# Substitutions in a nanobody designed against ribonuclease P protein

The target was the protein component of bacterial ribonuclease P: MLKKQHRITSEKDFKRIYQKGKFFNIDGINIRFMPNRLSYSRVAIVVLKKGTKKAVKRNKVKRQVREIIRLMFLKIKPRFDIVITVKIDLSSKKYQEIEKSLLEGLKRIRLIDDEKNRNNIN

The starting nanobody, numbered sequentially along its chain: QVQLVESGGGLVQAGGSLRLSCAASGFSLSTEFVYWYRQAPGKEREWVAAIWWDGSLTEYADSVKGRFTISRDNAKNTVYLQMNSLKPEDTAVYYCYVYVGSEYWGQGTQVTVSA

The two are predicted to dock like this:
């Protein structure tokens, strides 16, 4: 479970992120992000009702995504606000499939370091 | 090795201007978010400005908005902070910051604004 300080809860903060943040779509997941003023990153997880009609399924996917993010949190660059929105029904996906999508997405937007994207200066 | 070197600080009268530079080595700034922070004597280090790796978005602390401009020159691997209409309360050591696998801070450059 992410610490309370690592969660985005303010409507003002959500509005700022949606208006100004950059985003990336991967496997039915939208990752929206922007710098914040804190010394640490914050994450919000949203599972859209339009994509996942049943509350039980939405809660399952939300718990999976929350646990995935919690376990990789120390690898995520600090000082970012990040909103992860699940747009389609991922409730039948294996945990490892969702984890792979999130990791790849976070590497593509440079919030997790990917050594093959790093310039090597000798 | 990753290194950041700030320069351009100095003593200036209130209302004056300074341009700070943050030169990077050991990595390319063209792929990184860059932040400016400052620390006044006896105070905690505070965020001043940030710039996206492509320059598409800049953010500023309320206390400097409209007076300071962050910019980047990727060909020189350098980020700048143009400081206009300086006030005595802007007096601080200014640091640039990146996260490239871990946190990196420059050594800082002193800005002193006299009344």
């Amino acid at each position: 479970m992410l610490k309370k300080q690592h969660r985005i809860t303010s409507e003002k903060d959500f509005k700022r992120i949606y208006q100004k943040g950059k985003f990336f779509n991967i496997d039915g997941i939208n990752i929206r992000f922007m710098p914040n003023r804190l010394s640490y990153s914050r994450v919000a997880i949203v599972v859209l009702k339009k994509g996942t009609k049943k509350a039980v399924k939405r809660n399952k996917v939300k718990r999976q995504v929350r646990e995935i993010i919690r376990l990789m949190f120390l690898k995520i660059k600090p000082r970012f606000d990040i909103v992860i929105t699940v747009k389609i029904d991922l409730s039948s996906k294996k945990y490892q499939e969702i984890e792979k999508s999130l990791l790849e997405g976070l590497k593509r937007i440079r919030l997790i370091d990917d050594e093959k994207n790093r310039n090597n200066i000798n | 090795q990753v290194q950041l070197v700030e320069s351009g600080g100095g003593l200036v009268q209130a209302g004056g201007s300074l341009r700070l530079s943050c030169a990077a080595s050991g990595f390319s700034l063209s792929t990184e978010f860059v932040y400016w922070y400052r620390q006044a004597p006896g105070k905690e280090r505070e965020w001043v400005a940030a710039i996206w790796w492509d320059g598409s978005l800049t953010e500023y602390a309320d206390s400097v908005k409209g007076r300071f401009t962050i910019s980047r020159d990727n060909a020189k691997n350098t980020v700048y902070l143009q400081m206009n209409s300086l006030k005595p309360e802007d007096t601080a050591v200014y640091y640039c910051y990146v996260y490239v696998g871990s946190e990196y801070w420059g050594q800082g450059t002193q800005v002193t604004v006299s009344a």

Every structure described here, and every gain, loss or lack of change, was estimated by computation rather than measured.

## F33L, Y35D and L57I

The first variant combined F33L and Y35D in CDR1 with L57I in CDR2, and it ranked far lower than the starting design, which remained the incumbent. Originally, binder F33 lay against target P35 and F80, binder Y35 contacted target P35 and R79 and hydrogen-bonded to the latter's backbone, and binder L57 met target K20. The variant could not be placed reliably on the target. Removing two aromatic rings plausibly undermined the packing, but no single substitution could be blamed.

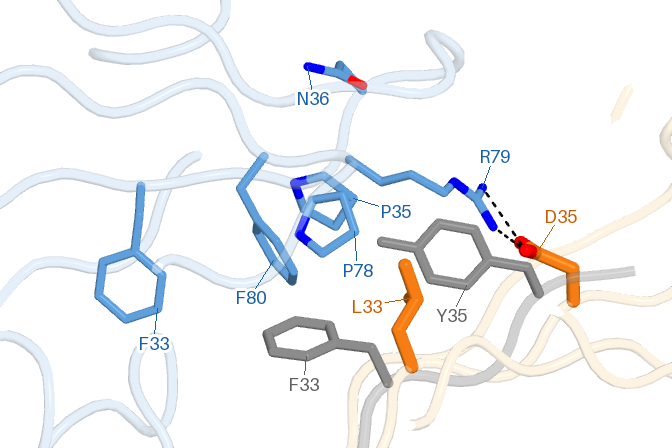
Y35D and F33L near target F33, P35, R79 and F80, with old side chains gray, new ones orange and target residues blue. Dashes in these pictures mark polar contacts in a single prediction; some don't hold up in repeat predictions, and the text doesn't count them.

## Y35F and L57F

With Y35F and L57F, predicted affinity rose, and this variant became the incumbent. Lacking the hydroxyl, binder F35 gave up the hydrogen bond to target R79, but it still lay against target P35 and R79 and added F80. Binder F57 reached target M34 as well as K20. Elsewhere, binder A50 met target P35, W53 moved from target F33 to R110, and Y99 lost its backbone hydrogen bond to target K77. Broader nonpolar contact may have outweighed the lost bonds, although the two substitutions were not separated.

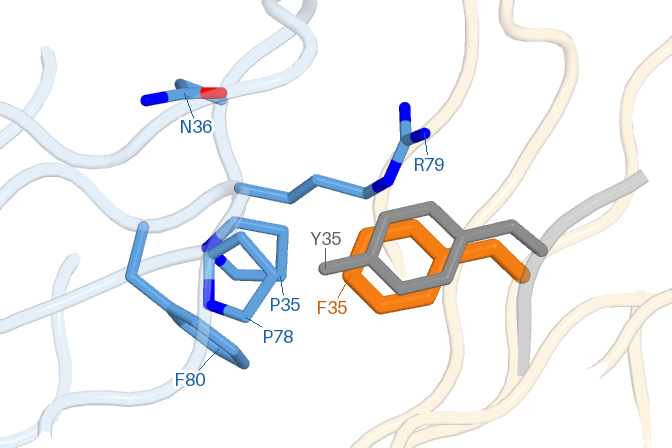
Y35F with target P35, R79 and F80.

## F35L

F35L, alone in CDR1, was computed to be unfavorable and was dropped. Leucine kept the contact with target P35 but no longer reached R79 or F80. The contact of binder T31 with target R110 and the salt bridge from binder E59 to target K20 also disappeared. Hydrophobicity alone was apparently insufficient, and the ring's breadth seemed to matter.

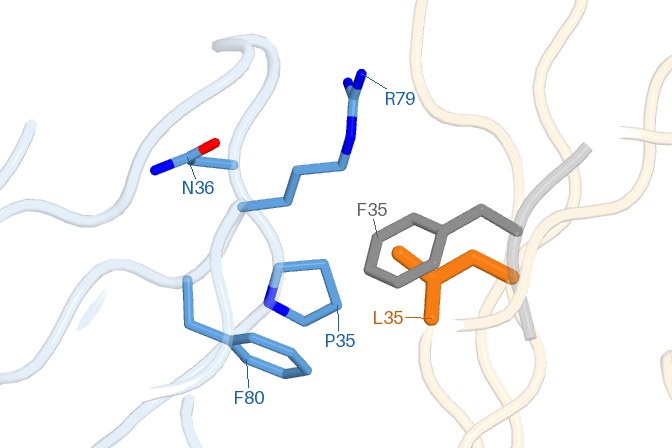
F35L beside target P35, R79 and F80.

## S28V and F57E

Pairing S28V in CDR1 with F57E in CDR2 left the ranking essentially unchanged, so the incumbent stayed. Binder S28 had no consistent partner, and valine only grazed target N120 and I121. Glutamate surrendered the ring's contacts with target K20 and M34 and merely brushed K22, forming no salt bridge with either lysine. Unless valine compensated, the ring at 57 was dispensable.

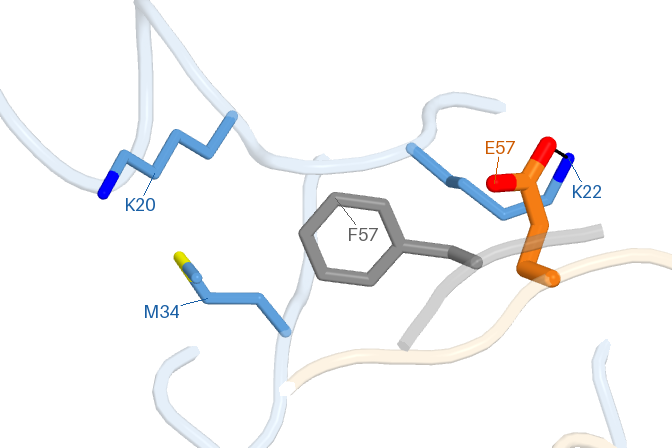
F57E with target K20, K22 and M34.

## T31E

The CDR1 substitution T31E was computed to be neutral and was not kept. Threonine had rested against target R110, and glutamate made a salt bridge with it, while binder F57 lost touch with target M34. Surface ion pairs often barely repay the cost of shedding water, which may have been the case here.

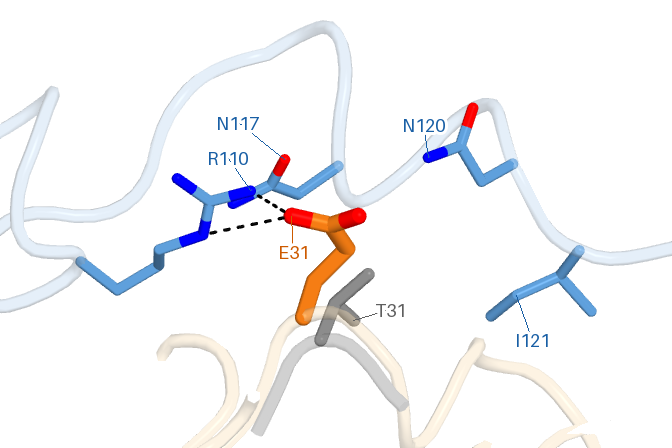
T31E near target R110, N117, N120 and I121.

## F35Q

Predicted affinity fell with F35Q, and the incumbent kept its phenylalanine. Where the ring had spanned target P35, R79 and F80, glutamine only skimmed R79, and binder A50 also parted from target P35. New contacts from binder W52 to target F80 and from binder E59 to target R37 did not make up the difference. A flexible polar amide was probably a poor match for this largely nonpolar patch.

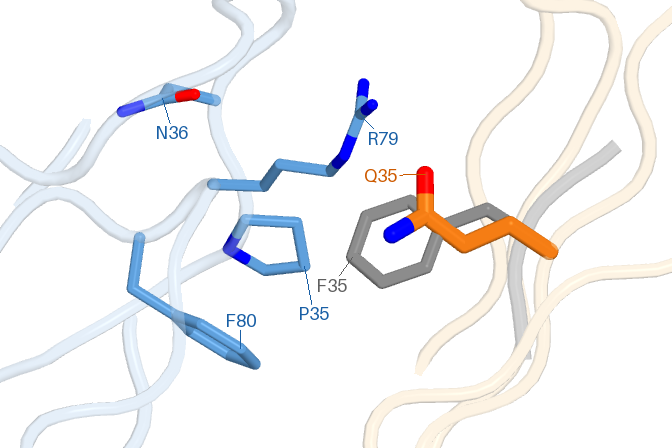
F35Q beside target P35, R79 and F80.

## E32R

The charge reversal E32R in CDR1 was inferior by the score and was discarded. Glutamate had formed a salt bridge with target K77 while sitting near the like-charged target D113. Arginine inverted that arrangement, pairing with D113 and approaching K77. Binder G101 also lost its backbone hydrogen bond to target D113, and binder T31 its contact with target R110. The two salt bridges thus seemed unequal, perhaps because the new one disturbed neighboring interactions.

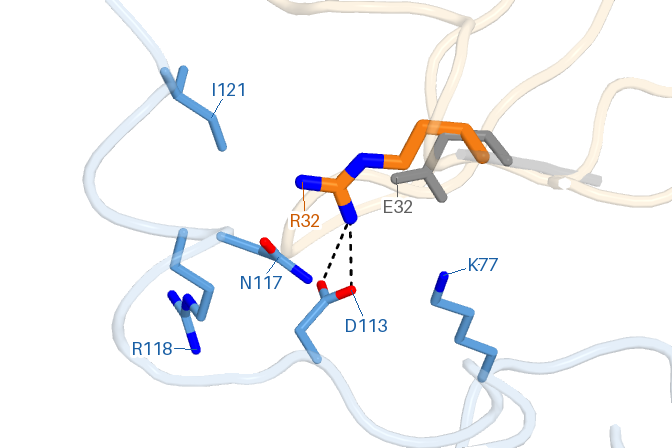
E32R with target K77 and D113.

## S28T, F35Y and W53Y

A variant carrying S28T and F35Y in CDR1 and W53Y in CDR2 ranked lower and was set aside. Binder T28 gained contact with target N120, and binder Y53 lay against target R110 as tryptophan had. The restored tyrosine at 35 touched target P35 and R79 but not F80, and binder E59 lost its salt bridge to target K20. This fitted a preference for phenylalanine at 35, though either other substitution could have contributed.

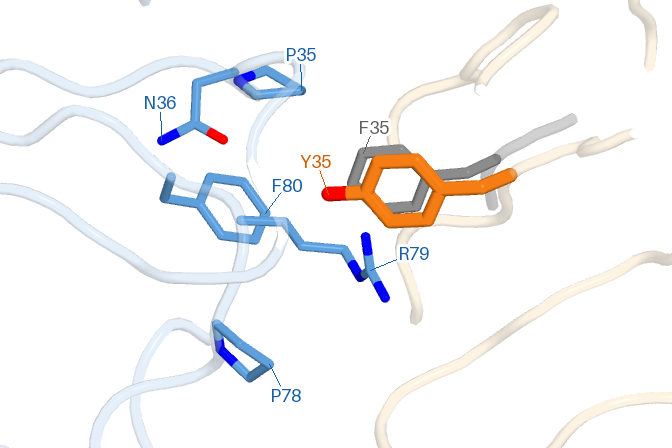
F35Y near target P35, P78, R79 and F80.

## F35V and G101L

F35V together with G101L in CDR3 ranked about level with the incumbent, and neither was carried forward from this variant. Valine lost nearly all of the ring's packing, retaining a marginal contact with target R79. Leucine preserved glycine's backbone hydrogen bond to target D113 and added packing against D113 and R118, while binder E59 switched its salt bridge from target K20 to R37. Since other nonaromatic residues at 35 had fared poorly, leucine may have offset a loss there, but neither substitution was tested alone.

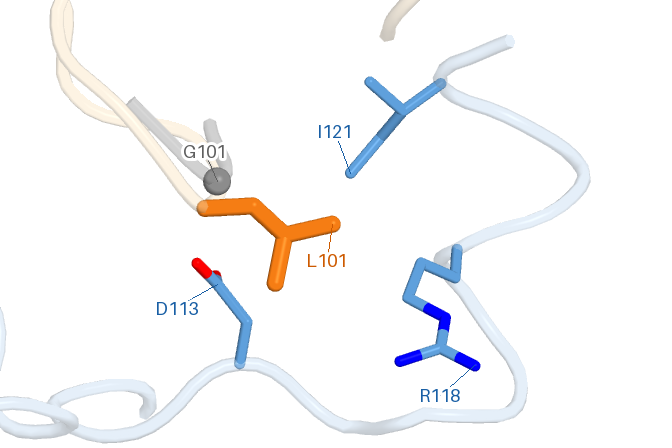
G101L with target D113, R118 and I121.

## E59T

E59T in CDR2 made no appreciable difference to predicted affinity and was not adopted. The salt bridge to target K20 gave way to a contact between threonine and target P35. Binder T31, F57 and G101 also lost interactions with target R110, M34 and D113, respectively. The contacts did not explain why these losses cost so little.

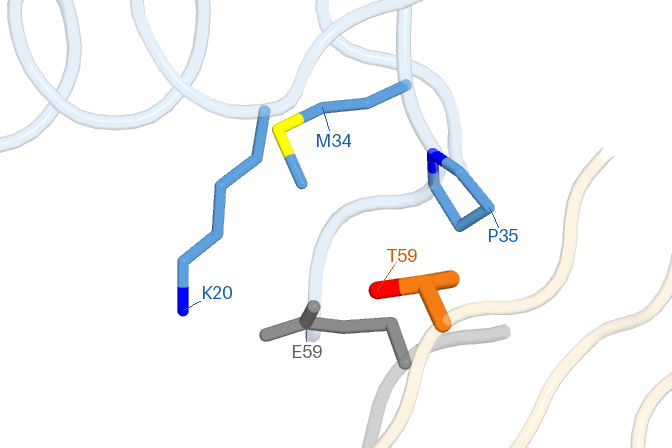
E59T beside target K20, M34 and P35.

## F27Y and F33W

Two CDR1 substitutions, F27Y and F33W, were together neutral by the score, leaving the incumbent in place. Binder Y27 just reached target N117, where phenylalanine had lacked a stable partner. In the incumbent, binder F33 lay against target F80, R110 and L111, whereas tryptophan lay against target F33, P35 and F80. The larger ring appeared to trade one set of neighbors for another.

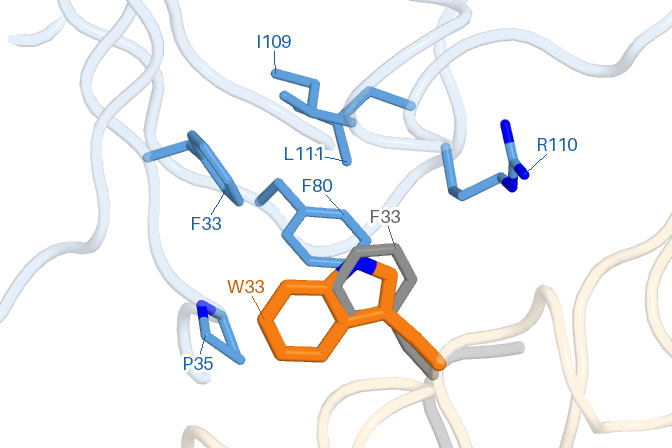
Binder F33W among target F33, P35, F80, R110 and L111.

## G101R

With G101R in CDR3, predicted affinity held steady, and the incumbent was retained. Arginine lay along target R118 and I121 and hydrogen-bonded to the backbone of target N119, while binder V2, F27 and S28 gained contacts nearby. However, the backbone bond to target D113 was gone, and the new positive charge sat close to target R118. These gains and penalties may have cancelled.

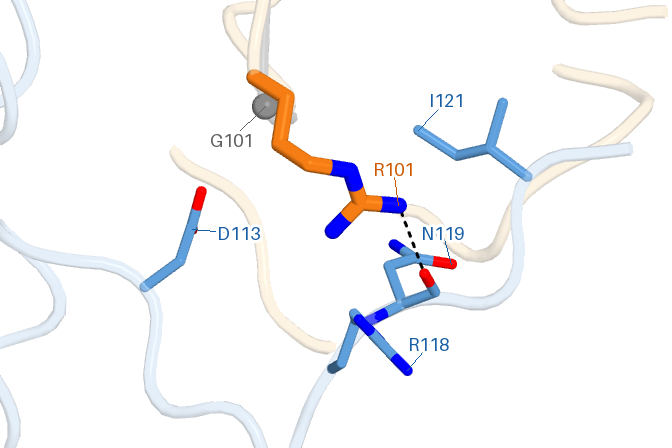
G101R with target D113, R118, N119 and I121.

## Y99D

The CDR3 variant Y99D was expected to be a far weaker binder and was rejected. Tyrosine had packed against target K77 and P78. Aspartate made neither contact and placed a negative charge near target D113. Lost packing and added repulsion probably both contributed, and this time a large drop could be assigned to a single substitution.

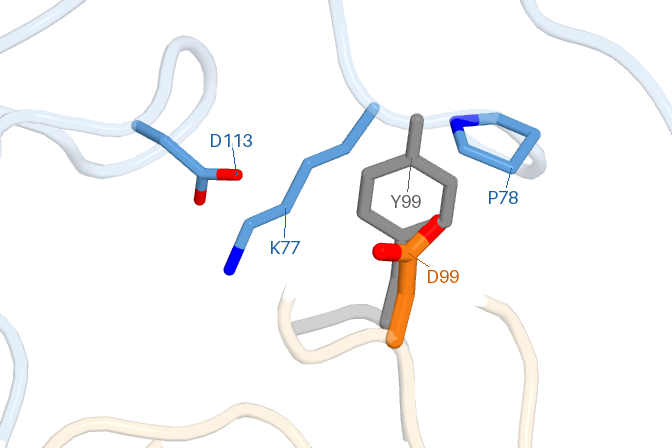
Y99D near target K77, P78 and D113.

## E59Q

E59Q ranked neither higher nor lower to any clear degree, so glutamate stayed. Like threonine, glutamine exchanged the salt bridge with target K20 for contact with target P35. Binder F35 also slipped off target R79, and binder F57 off target M34. Two tolerated uncharged replacements suggested that the charge at 59 was not essential.

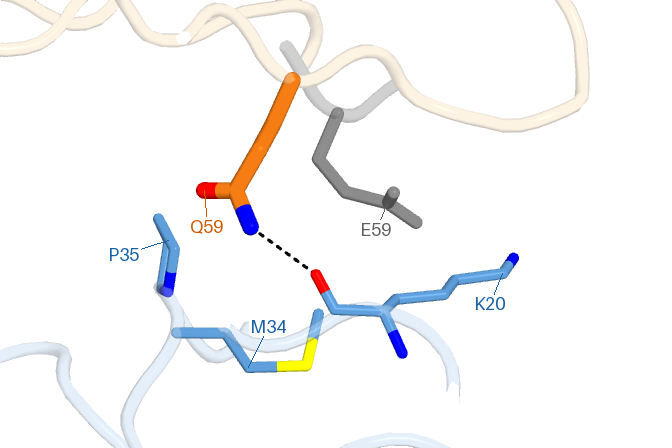
E59Q beside target K20, M34 and P35.

## T31R, W52I and G101L

T31R, W52I and G101L, one in each CDR, were jointly superior by the score and gave the new incumbent. Binder R31 stayed against target R110 despite their like charges, and binder I52 preserved tryptophan's contacts with target K22 and F33. Binder L101 kept the backbone hydrogen bond to target D113 while packing against D113, R118 and I121.

In addition, binder V2 met target I121, binder W53 reached target I109, and binder Y99 recovered its backbone hydrogen bond to target K77. Leucine's added packing offered the most visible explanation, but the gain could be credited only to the combination.

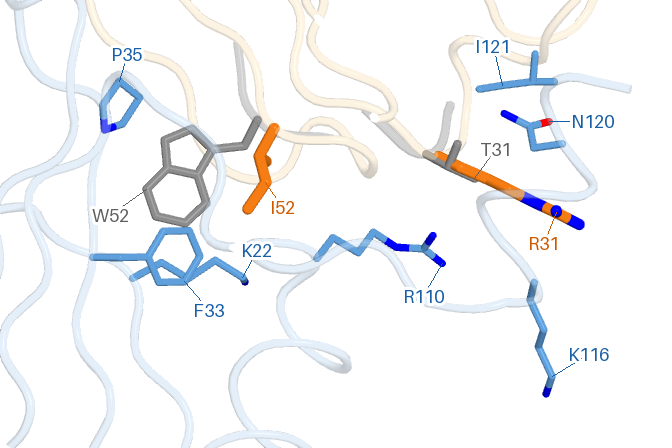
T31R and W52I with target K22, F33, R110 and K116.

## F33H

On that background, F33H in CDR1 was computed to be favorable and was kept. Phenylalanine had contacted target F33, F80, R110 and L111. Histidine retained packing against target F80 and R110 and added hydrogen bonds to the backbone of target I109 and R110. Binder R31 stopped packing against target R110 and approached target K116, and binder D62 lost its salt bridge to target R37. The imidazole probably suited this site because it combined a flat ring with nitrogens able to engage main-chain groups, which phenylalanine could not do.

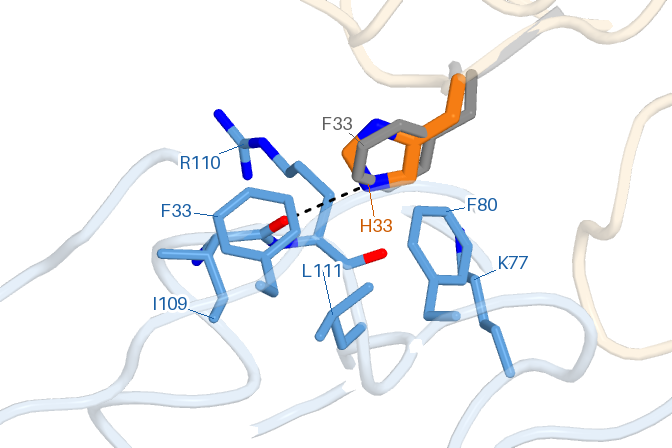
Binder F33H among target F33, F80, I109, R110 and L111.

## The design with T31R, F33H, Y35F, W52I, L57F and G101L

This last incumbent was the best design overall, ranking far higher than the start, with a confidently predicted interface.

Its sequence: QVQLVESGGGLVQAGGSLRLSCAASGFSLSREHVFWYRQAPGKEREWVAAIIWDGSFTEYADSVKGRFTISRDNAKNTVYLQMNSLKPEDTAVYYCYVYVLSEYWGQGTQVTVSA

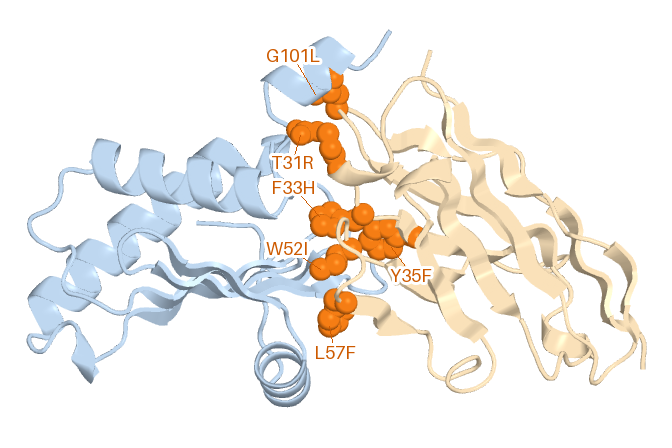
The whole final complex, with the target pale blue, the binder pale orange and side chains that differ from the start as orange spheres.

## What the predictions favored

The predictions favored an aromatic core against target P35 and the stretch from K77 to F80. Phenylalanine was preferred at binder position 35, and binder Y99 covered target K77 and P78. Binder Y37, Y97, E103 and W105 surrounded target R79 in the final model, although none was varied. At binder position 33, the preference was for a compact ring able to hydrogen-bond to the backbone of target I109 and R110.

Around that core, the predictions favored glutamate at binder position 32, paired with target K77. Leucine at 101, reaching target R118 and I121 while keeping the backbone bond to target D113, was favorable in company with binder R31 and I52. Binder positions 57 and 59 appeared more permissive.

The changes to avoid were leucine or glutamine at 35, charge reversal at 32, aspartate at 99, and probably removing the rings at 33 and 35 together. Although the target surface was rich in lysine and arginine, no variant that introduced an acidic residue raised predicted affinity. The gains instead accompanied closer-fitting packing and hydrogen bonds to the target's backbone.